Student: Which surface of the target, an IF-2 domain-containing protein from Candidatus Woesebacteria, does this nanobody cover?

Target: MGKLKEGEIAVFLKAESLGSLEALLGSLPAGIIVVGAGAGDVSQSDVLNAKSLNARIFAFEVAVSANVAKLAESEGLHIEKFEVIYKLLERLGELLKKGQIEILGKAEILVTFPFNNKKVAGCKALEGKISKNDLIIVKRGEKEIGMARAVSMKRQKNELTEAKAGEEFGVIFEPQLDFEIGDVLVSVRK

Starting nanobody: QVQLVESGGGLVQAGGSLRLSCTASGYTFEKIADAWYRQAPGKERELVAAILKDGFTLYADSVKGRFTISRDNTKNTVSLQMDSLKPEDTAVYYCNAKYPSRRPRQLDSFWGQGTQVTVSS

The predicted pose of the binder on its target:
Amino acid sequence: MGKLKEGEIAVFLKAESLGSLEALLGSLPAGIIVVGAGAGDVSQSDVLNAKSLNARIFAFEVAVSANVAKLAESEGLHIEKFEVIYKLLERLGELLKKGQIEILGKAEILVTFPFNNKKVAGCKALEGKISKNDLIIVKRGEKEIGMARAVSMKRQKNELTEAKAGEEFGVIFEPQLDFEIGDVLVSVRK
Amino acid sequence: QVQLVESGGGLVQAGGSLRLSCTASGYTFEKIADAWYRQAPGKERELVAAILKDGFTLYADSVKGRFTISRDNTKNTVSLQMDSLKPEDTAVYYCNAKYPSRRPRQLDSFWGQGTQVTVSS
Repeated sequence: MGKLKEGEIAVFLKAESLGSLEALLGSLPAGIIVVGAGAGDVSQSDVLNAKSLNARIFAFEVAVSANVAKLAESEGLHIEKFEVIYKLLERLGELLKKGQIEILGKAEILVTFPFNNKKVAGCKALEGKISKNDLIIVKRGEKEIGMARAVSMKRQKNELTEAKAGEEFGVIFEPQLDFEIGDVLVSVRK
Repeated sequence: QVQLVESGGGLVQAGGSLRLSCTASGYTFEKIADAWYRQAPGKERELVAAILKDGFTLYADSVKGRFTISRDNTKNTVSLQMDSLKPEDTAVYYCNAKYPSRRPRQLDSFWGQGTQVTVSS
């Protein structure tokens, strides 16, 4: 196997039969690097091999005995079991998305103002930094309200390039989102 | 509850200056933001400038570079220095103060009565 590129995820696959394994291999999304595969229940050998390759084990329609699970836990190795192929593929997609997103900073919306048929958010940076033109995910509790660019940022009279933790700033988004007081801005790098 | 009183309006020639003041009376601690709005005859009220407690300021494009909002926390006063005034700045100017509300995701908002600014050609 070659070296992992940024955003790639190494996996070790176990399936109930060679046929199931071939179907799974043919269905993997781009970015999944298979470092090992086999038919049958997950063995202690599989755990040790996956650990040496820094890979997660995905087990499709196979068992993981208590002894094997205990070994994986002691080694800090992730084993995930699935009975439905679609759920396994969905989980891989989730891991790929997380691997491509870096959190740069967070802020909270304290107040809003009307401005040229849009809203301006008055914010306080909570951690990290928020920079002009960052991609911002707006969250309300655990719910993602939407994504936008921070196309204008200001503090006092001046245009800002960034705001660090503890600083207040105003921000204008493109596109305009339906944000509210108390929403959290998460600045990310994709 | 909180009452806001504007002062400093009046008649001025184009190119001149005025300083508006807004003084809060009553219950005033833990203010989140102060703002100035204006409303010309036949037009909707529009934001002119805003200032948050830690000093963030925002200005409408039409007044950028000419107006300055400032706050004196010891006197509970917010001011708007208006320079290089133009006839299109003619309006009733209102101060606005926003405080925390007991309801989540809401602020309590208070308005002054307004002060007339008239800029002649």

Tutor: It covers strands bearing the target's hydrophobic Val111 and Phe113, with Glu168 and the Arg155 to Lys157 loop alongside, and reaches a patch around Ile181 and Asp183. Numbering is sequential along each chain, with no antibody scheme. All structures and binding effects here are computed and would need experimental confirmation.

Student: Is A33I+A35W+L52Y bad news for binding?

Tutor: Yes, predicted binding falls. The binder's Ala33 and Ala35 in CDR1 graze the target's Phe113, while Leu52 in CDR2 nestles against Val111, Phe113, Gly122 and Glu168. The mutant cannot be placed reliably. Larger side chains may crowd this surface, but no single mutation can be blamed.

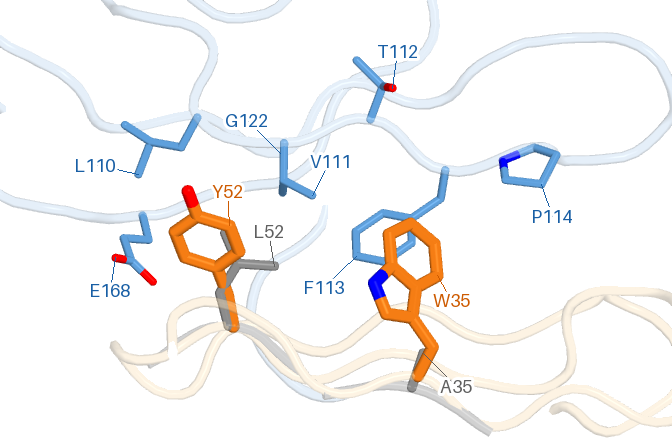
L52Y and A35W overlaid on the baseline pose near target Val111 and Phe113, with old side chains gray, new ones orange and target residues blue. Each close-up shows one of several predicted models, with close polar atoms joined by dashes; only those that persist from model to model count as bonds in the text.

Student: How would you describe the impact of K53N+R105E?

Tutor: Negative, by prediction, with no dependable binding geometry. The binder's Lys53 in CDR2 only brushes the target's Glu168. Arg105 in CDR3, however, forms a salt bridge with the target's Asp183 and a hydrogen bond to the Ile181 backbone, making its charge reversal the likelier culprit.

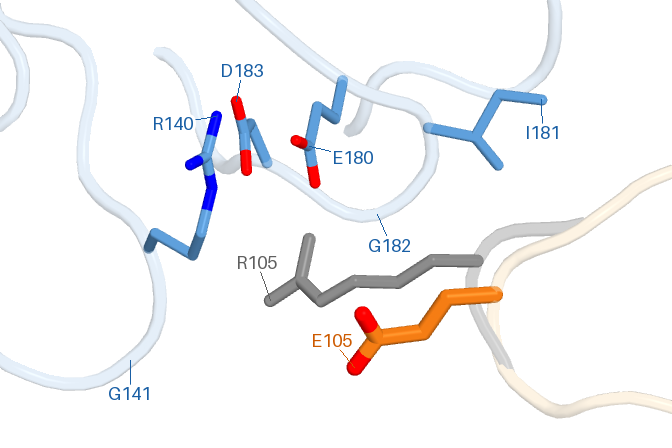
R105E overlaid on the baseline pose near target Arg140, Ile181 and Asp183.

Student: Tell me plainly whether D54E helps or harms.

Tutor: It helps predicted binding and becomes the baseline. Either acid at this CDR2 position makes a backbone hydrogen bond to the target's Glu168, despite their like charges. The binder's Leu58 gains contact with Phe113, but the unchanged contacts at position 54 don't explain the improvement.

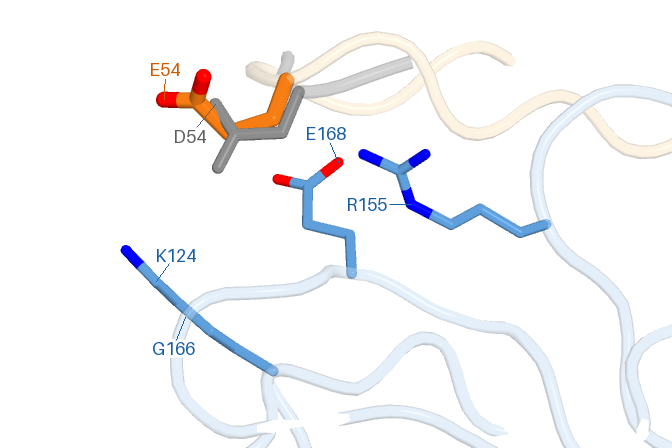
D54E beside target Arg155 and Glu168.

Student: Does the L52D mutant hold onto the target as well as before?

Tutor: No, it is predicted to hold far less well, and its placement is uncertain. Aspartate probably pays heavily for bringing a negative charge to leucine's hydrophobic seat on the target's Val111 and Phe113, next to the acidic Glu168.

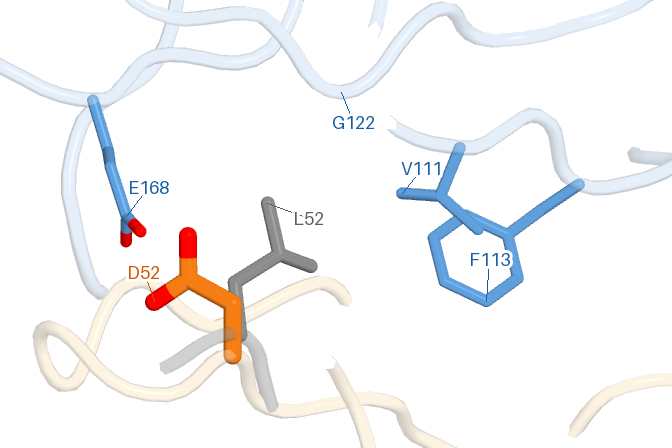
L52D overlaid on the baseline pose near target Val111, Phe113 and Glu168.

Student: Is R105E alone bad news?

Tutor: Yes, very bad in the prediction, which finds no trustworthy pose. Glutamate would face the target's Asp183 with a like charge and could not donate arginine's hydrogen bond. The target's positive Arg140 is nearby, but apparently cannot compensate.

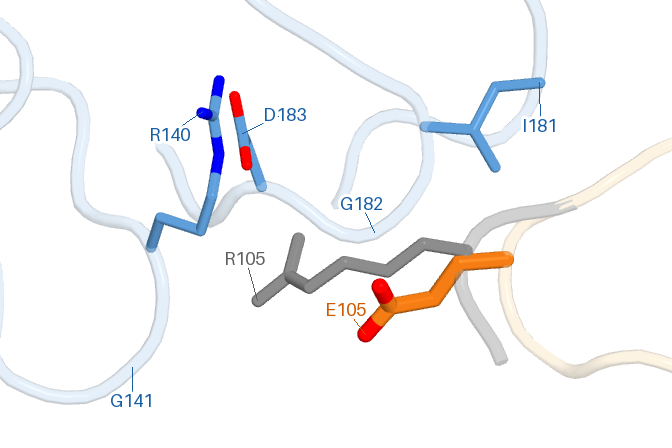
R105E near target Arg140, Ile181 and Asp183.

Student: What is the impact of L52R+G55I+Y59Q?

Tutor: Strongly negative, the prediction says, and the complex is poorly defined. In the baseline's CDR2, Gly55 hydrogen-bonds through its backbone to the target's Glu168, and Tyr59 leans on Lys157. Charge at hydrophobic position 52 or a branched residue replacing flexible glycine could each be costly.

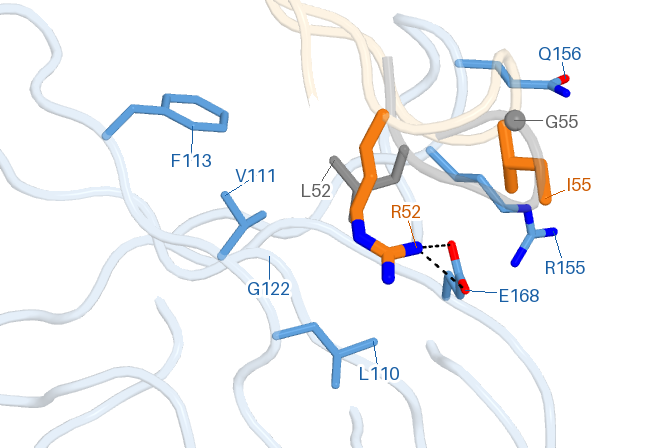
L52R and G55I near target Phe113, Gln156 and Glu168.

Student: Does K53E help or harm?

Tutor: Neither, really: predicted binding is about the same, so the baseline keeps Lys53. Both side chains only skim the target's Glu168, which suggests that charge matters little here.

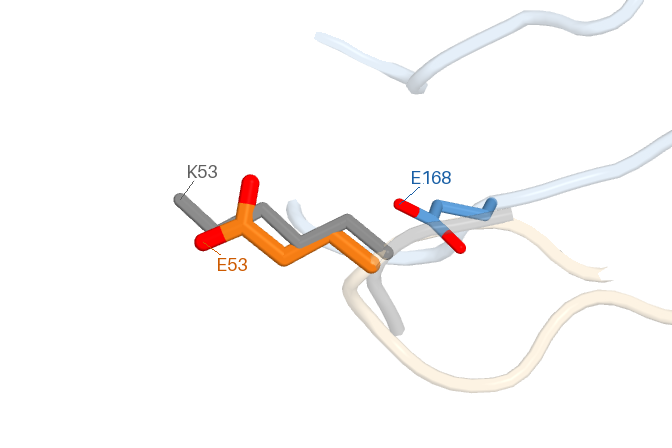
K53E beside target Glu168.

Student: Does A50I+G55H+T57A hold on as well as the baseline?

Tutor: No, it is expected to hold far less well, with no clear docking position. In CDR2, the binder's small Ala50 rests against the target's Phe113, and Thr57 hydrogen-bonds to the Gln156 backbone. Alanine lacks threonine's hydroxyl, and the other mutations add bulk, so the causes can't be separated.

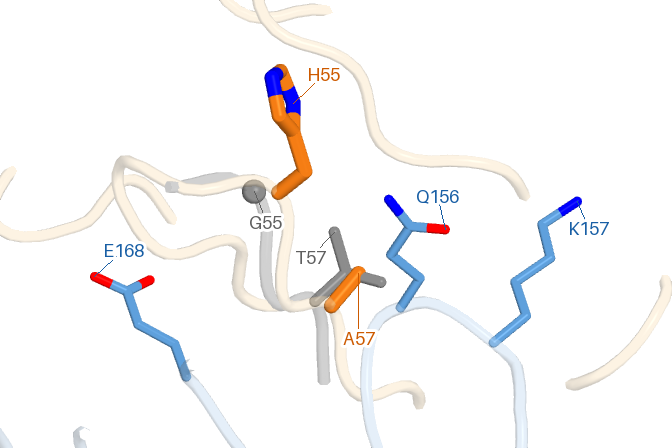
T57A and G55H near target Gln156, Lys157 and Glu168.

Student: Is G55R+T57Y+R105N bad news?

Tutor: Yes, computed binding drops sharply, and the pose is unreliable. Large residues replace the binder's Gly55 and Thr57 beside the target's Glu168 and Gln156, while neutral asparagine cannot form a salt bridge with Asp183. Either region could be responsible.

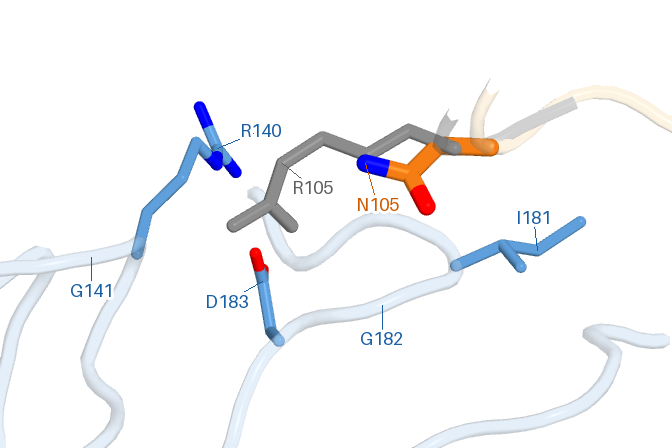
R105N near target Arg140, Ile181 and Asp183.

Student: How would you describe the impact of R105L?

Tutor: Very negative in the model, with no convincing placement. Leucine offers hydrocarbon for packing but neither charge nor side-chain hydrogen bonds. I infer that the target's Asp183 and Ile181 backbone need arginine's polar tip.

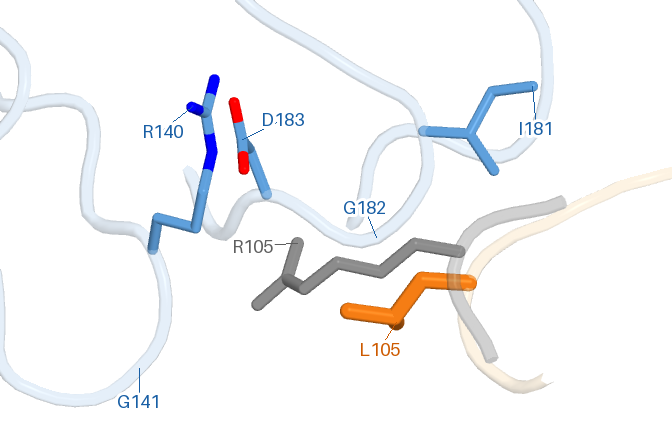
R105L near target Arg140, Ile181 and Asp183.

Student: Tell me whether F56M+K98R helps or harms.

Tutor: It helps, as predicted binding goes, and both mutations join the baseline. In CDR2, Met56 keeps phenylalanine's contacts with the target's Arg155 and Phe169, gives up Lys154 and Gly170, and adds packing and a backbone hydrogen bond with Glu168. In CDR3, Arg98 keeps lysine's contact with Val111, reaches Phe113 and hydrogen-bonds to the Thr112 backbone. The binder's Gly55 also gains a bond to Gln156. Methionine's flexibility and arginine's reach may both contribute.

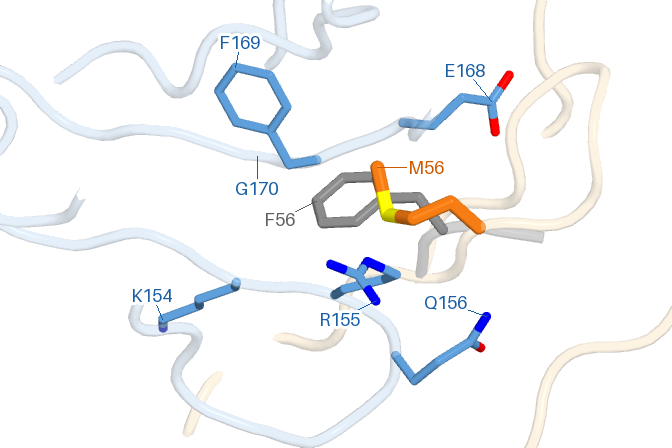
F56M near target Arg155, Glu168 and Phe169.

Student: Does R105H hold on just as well?

Tutor: No, its predicted hold is far weaker and its pose doubtful. Histidine is shorter than arginine and mostly neutral, so it probably cannot maintain the salt bridge to the target's Asp183.

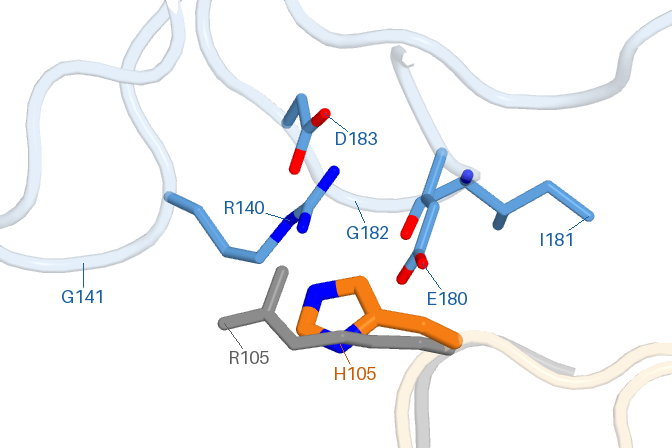
R105H overlaid on the baseline pose near target Ile181 and Asp183.

Student: Is A35V+L52F+Y59R bad news?

Tutor: Yes, modelled binding is far worse, without a settled arrangement. Valine and phenylalanine add bulk beside the target's Phe113, and arginine puts positive charge where the binder's Tyr59 meets Lys157. Crowding and repulsion are both plausible.

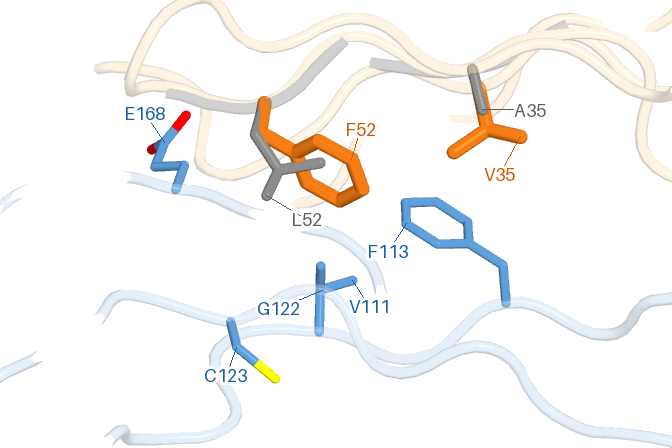
L52F and A35V overlaid on the baseline pose near target Val111 and Phe113.

Student: And the impact of L52F+E54N+Y59Q?

Tutor: Strongly negative by prediction, and again the pose is unclear. The binder's Glu54 and Tyr59, which lie against the target's Glu168 and Lys157, become amides. Every mutant with a ring at position 52 has fared worse, hinting at a poor fit, though none tests it alone.

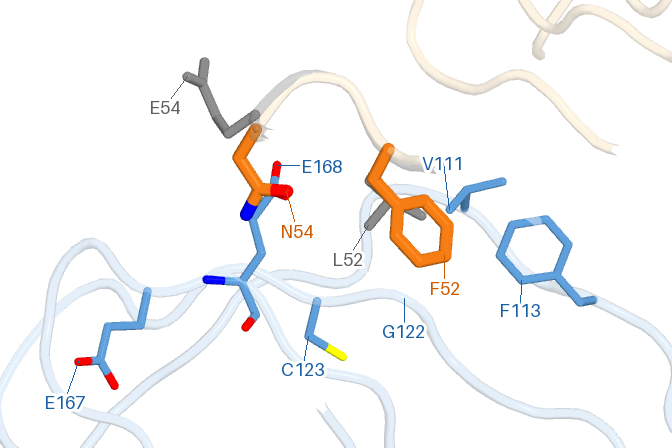
L52F and E54N overlaid on the baseline pose near target Phe113 and Glu168.

Student: Does I32V+L52M+S109D help or harm?

Tutor: It helps predicted binding greatly and becomes the baseline. Met52 keeps leucine's contacts and adds the target's Leu110, perhaps because an unbranched hydrophobic chain can follow this surface. Val32 in CDR1 grazes Leu110 and Val111 as isoleucine does, and CDR3 position 109 makes no lasting contact before or after. Elsewhere, the binder's Ala33 settles on Phe113, Leu58 meets Lys154, and Thr57 pairs backbone to backbone with Arg155. The credit belongs to the combination.

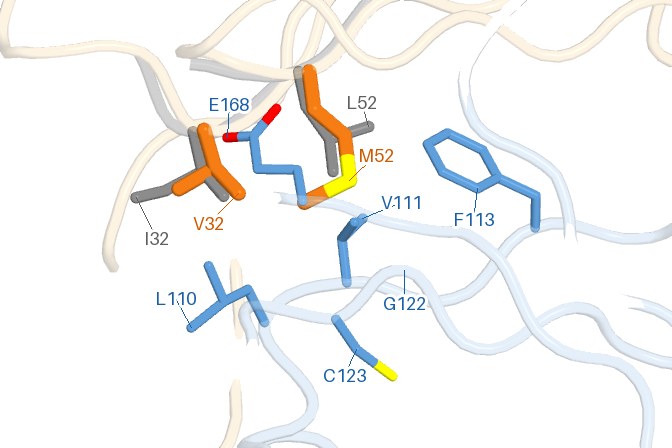
L52M and I32V near target Leu110, Val111 and Phe113.

Student: Does G55S+Y59L hold on as well as that?

Tutor: No, it is predicted to hold less well. Ser55 loses glycine's backbone hydrogen bonds to the target's Gln156 and Glu168, while Leu59 leaves Lys157 and merely brushes Phe115. The binder's Thr57 trades its Arg155 pairing for a bond to Gln156, and framework Thr68 loses its bond to Lys157. Either mutation might unsettle CDR2.

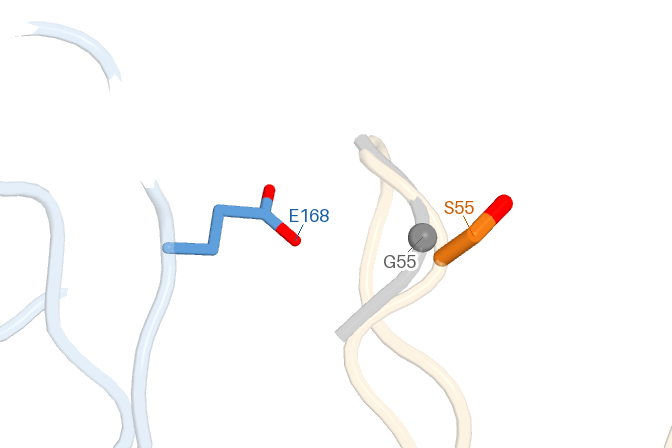
G55S beside target Glu168.

Student: Which design is best overall?

Tutor: The one carrying I32V+L52M+D54E+F56M+K98R+S109D, predicted to bind far better than the start, with a confidently modelled interface.

Final nanobody: QVQLVESGGGLVQAGGSLRLSCTASGYTFEKVADAWYRQAPGKERELVAAIMKEGMTLYADSVKGRFTISRDNTKNTVSLQMDSLKPEDTAVYYCNARYPSRRPRQLDDFWGQGTQVTVSS

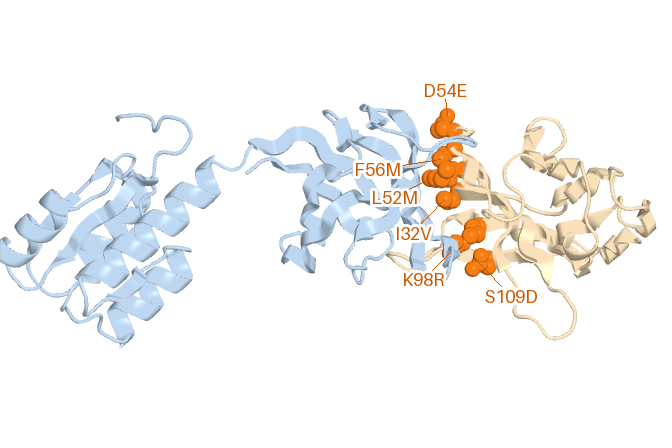
The final complex, with the target pale blue, the binder pale orange and side chains that differ from the start as orange spheres.

Student: What does this target want from a binder?

Tutor: The predictions favor hydrophobic cover for the target's Val111 and Phe113: flexible methionine at binder position 52, small alanines at 33 and 50, and leucines at 47, 58 and 107. Along the target's Glu168 and Arg155 to Lys157 loop, they favor the binder's Glu54, Gly55, Met56 and Thr57 making backbone hydrogen bonds, with Tyr59 against Lys157. In CDR3, they favor Arg98 reaching the Thr112 backbone and, most clearly, Arg105 pairing with Asp183.

They argue against replacing Arg105 or putting aspartate at 52. More tentatively, since the evidence comes from combined mutations, they disfavor rings or arginine at 52, extra bulk near Phe113, and replacing Gly55, Thr57 or Tyr59.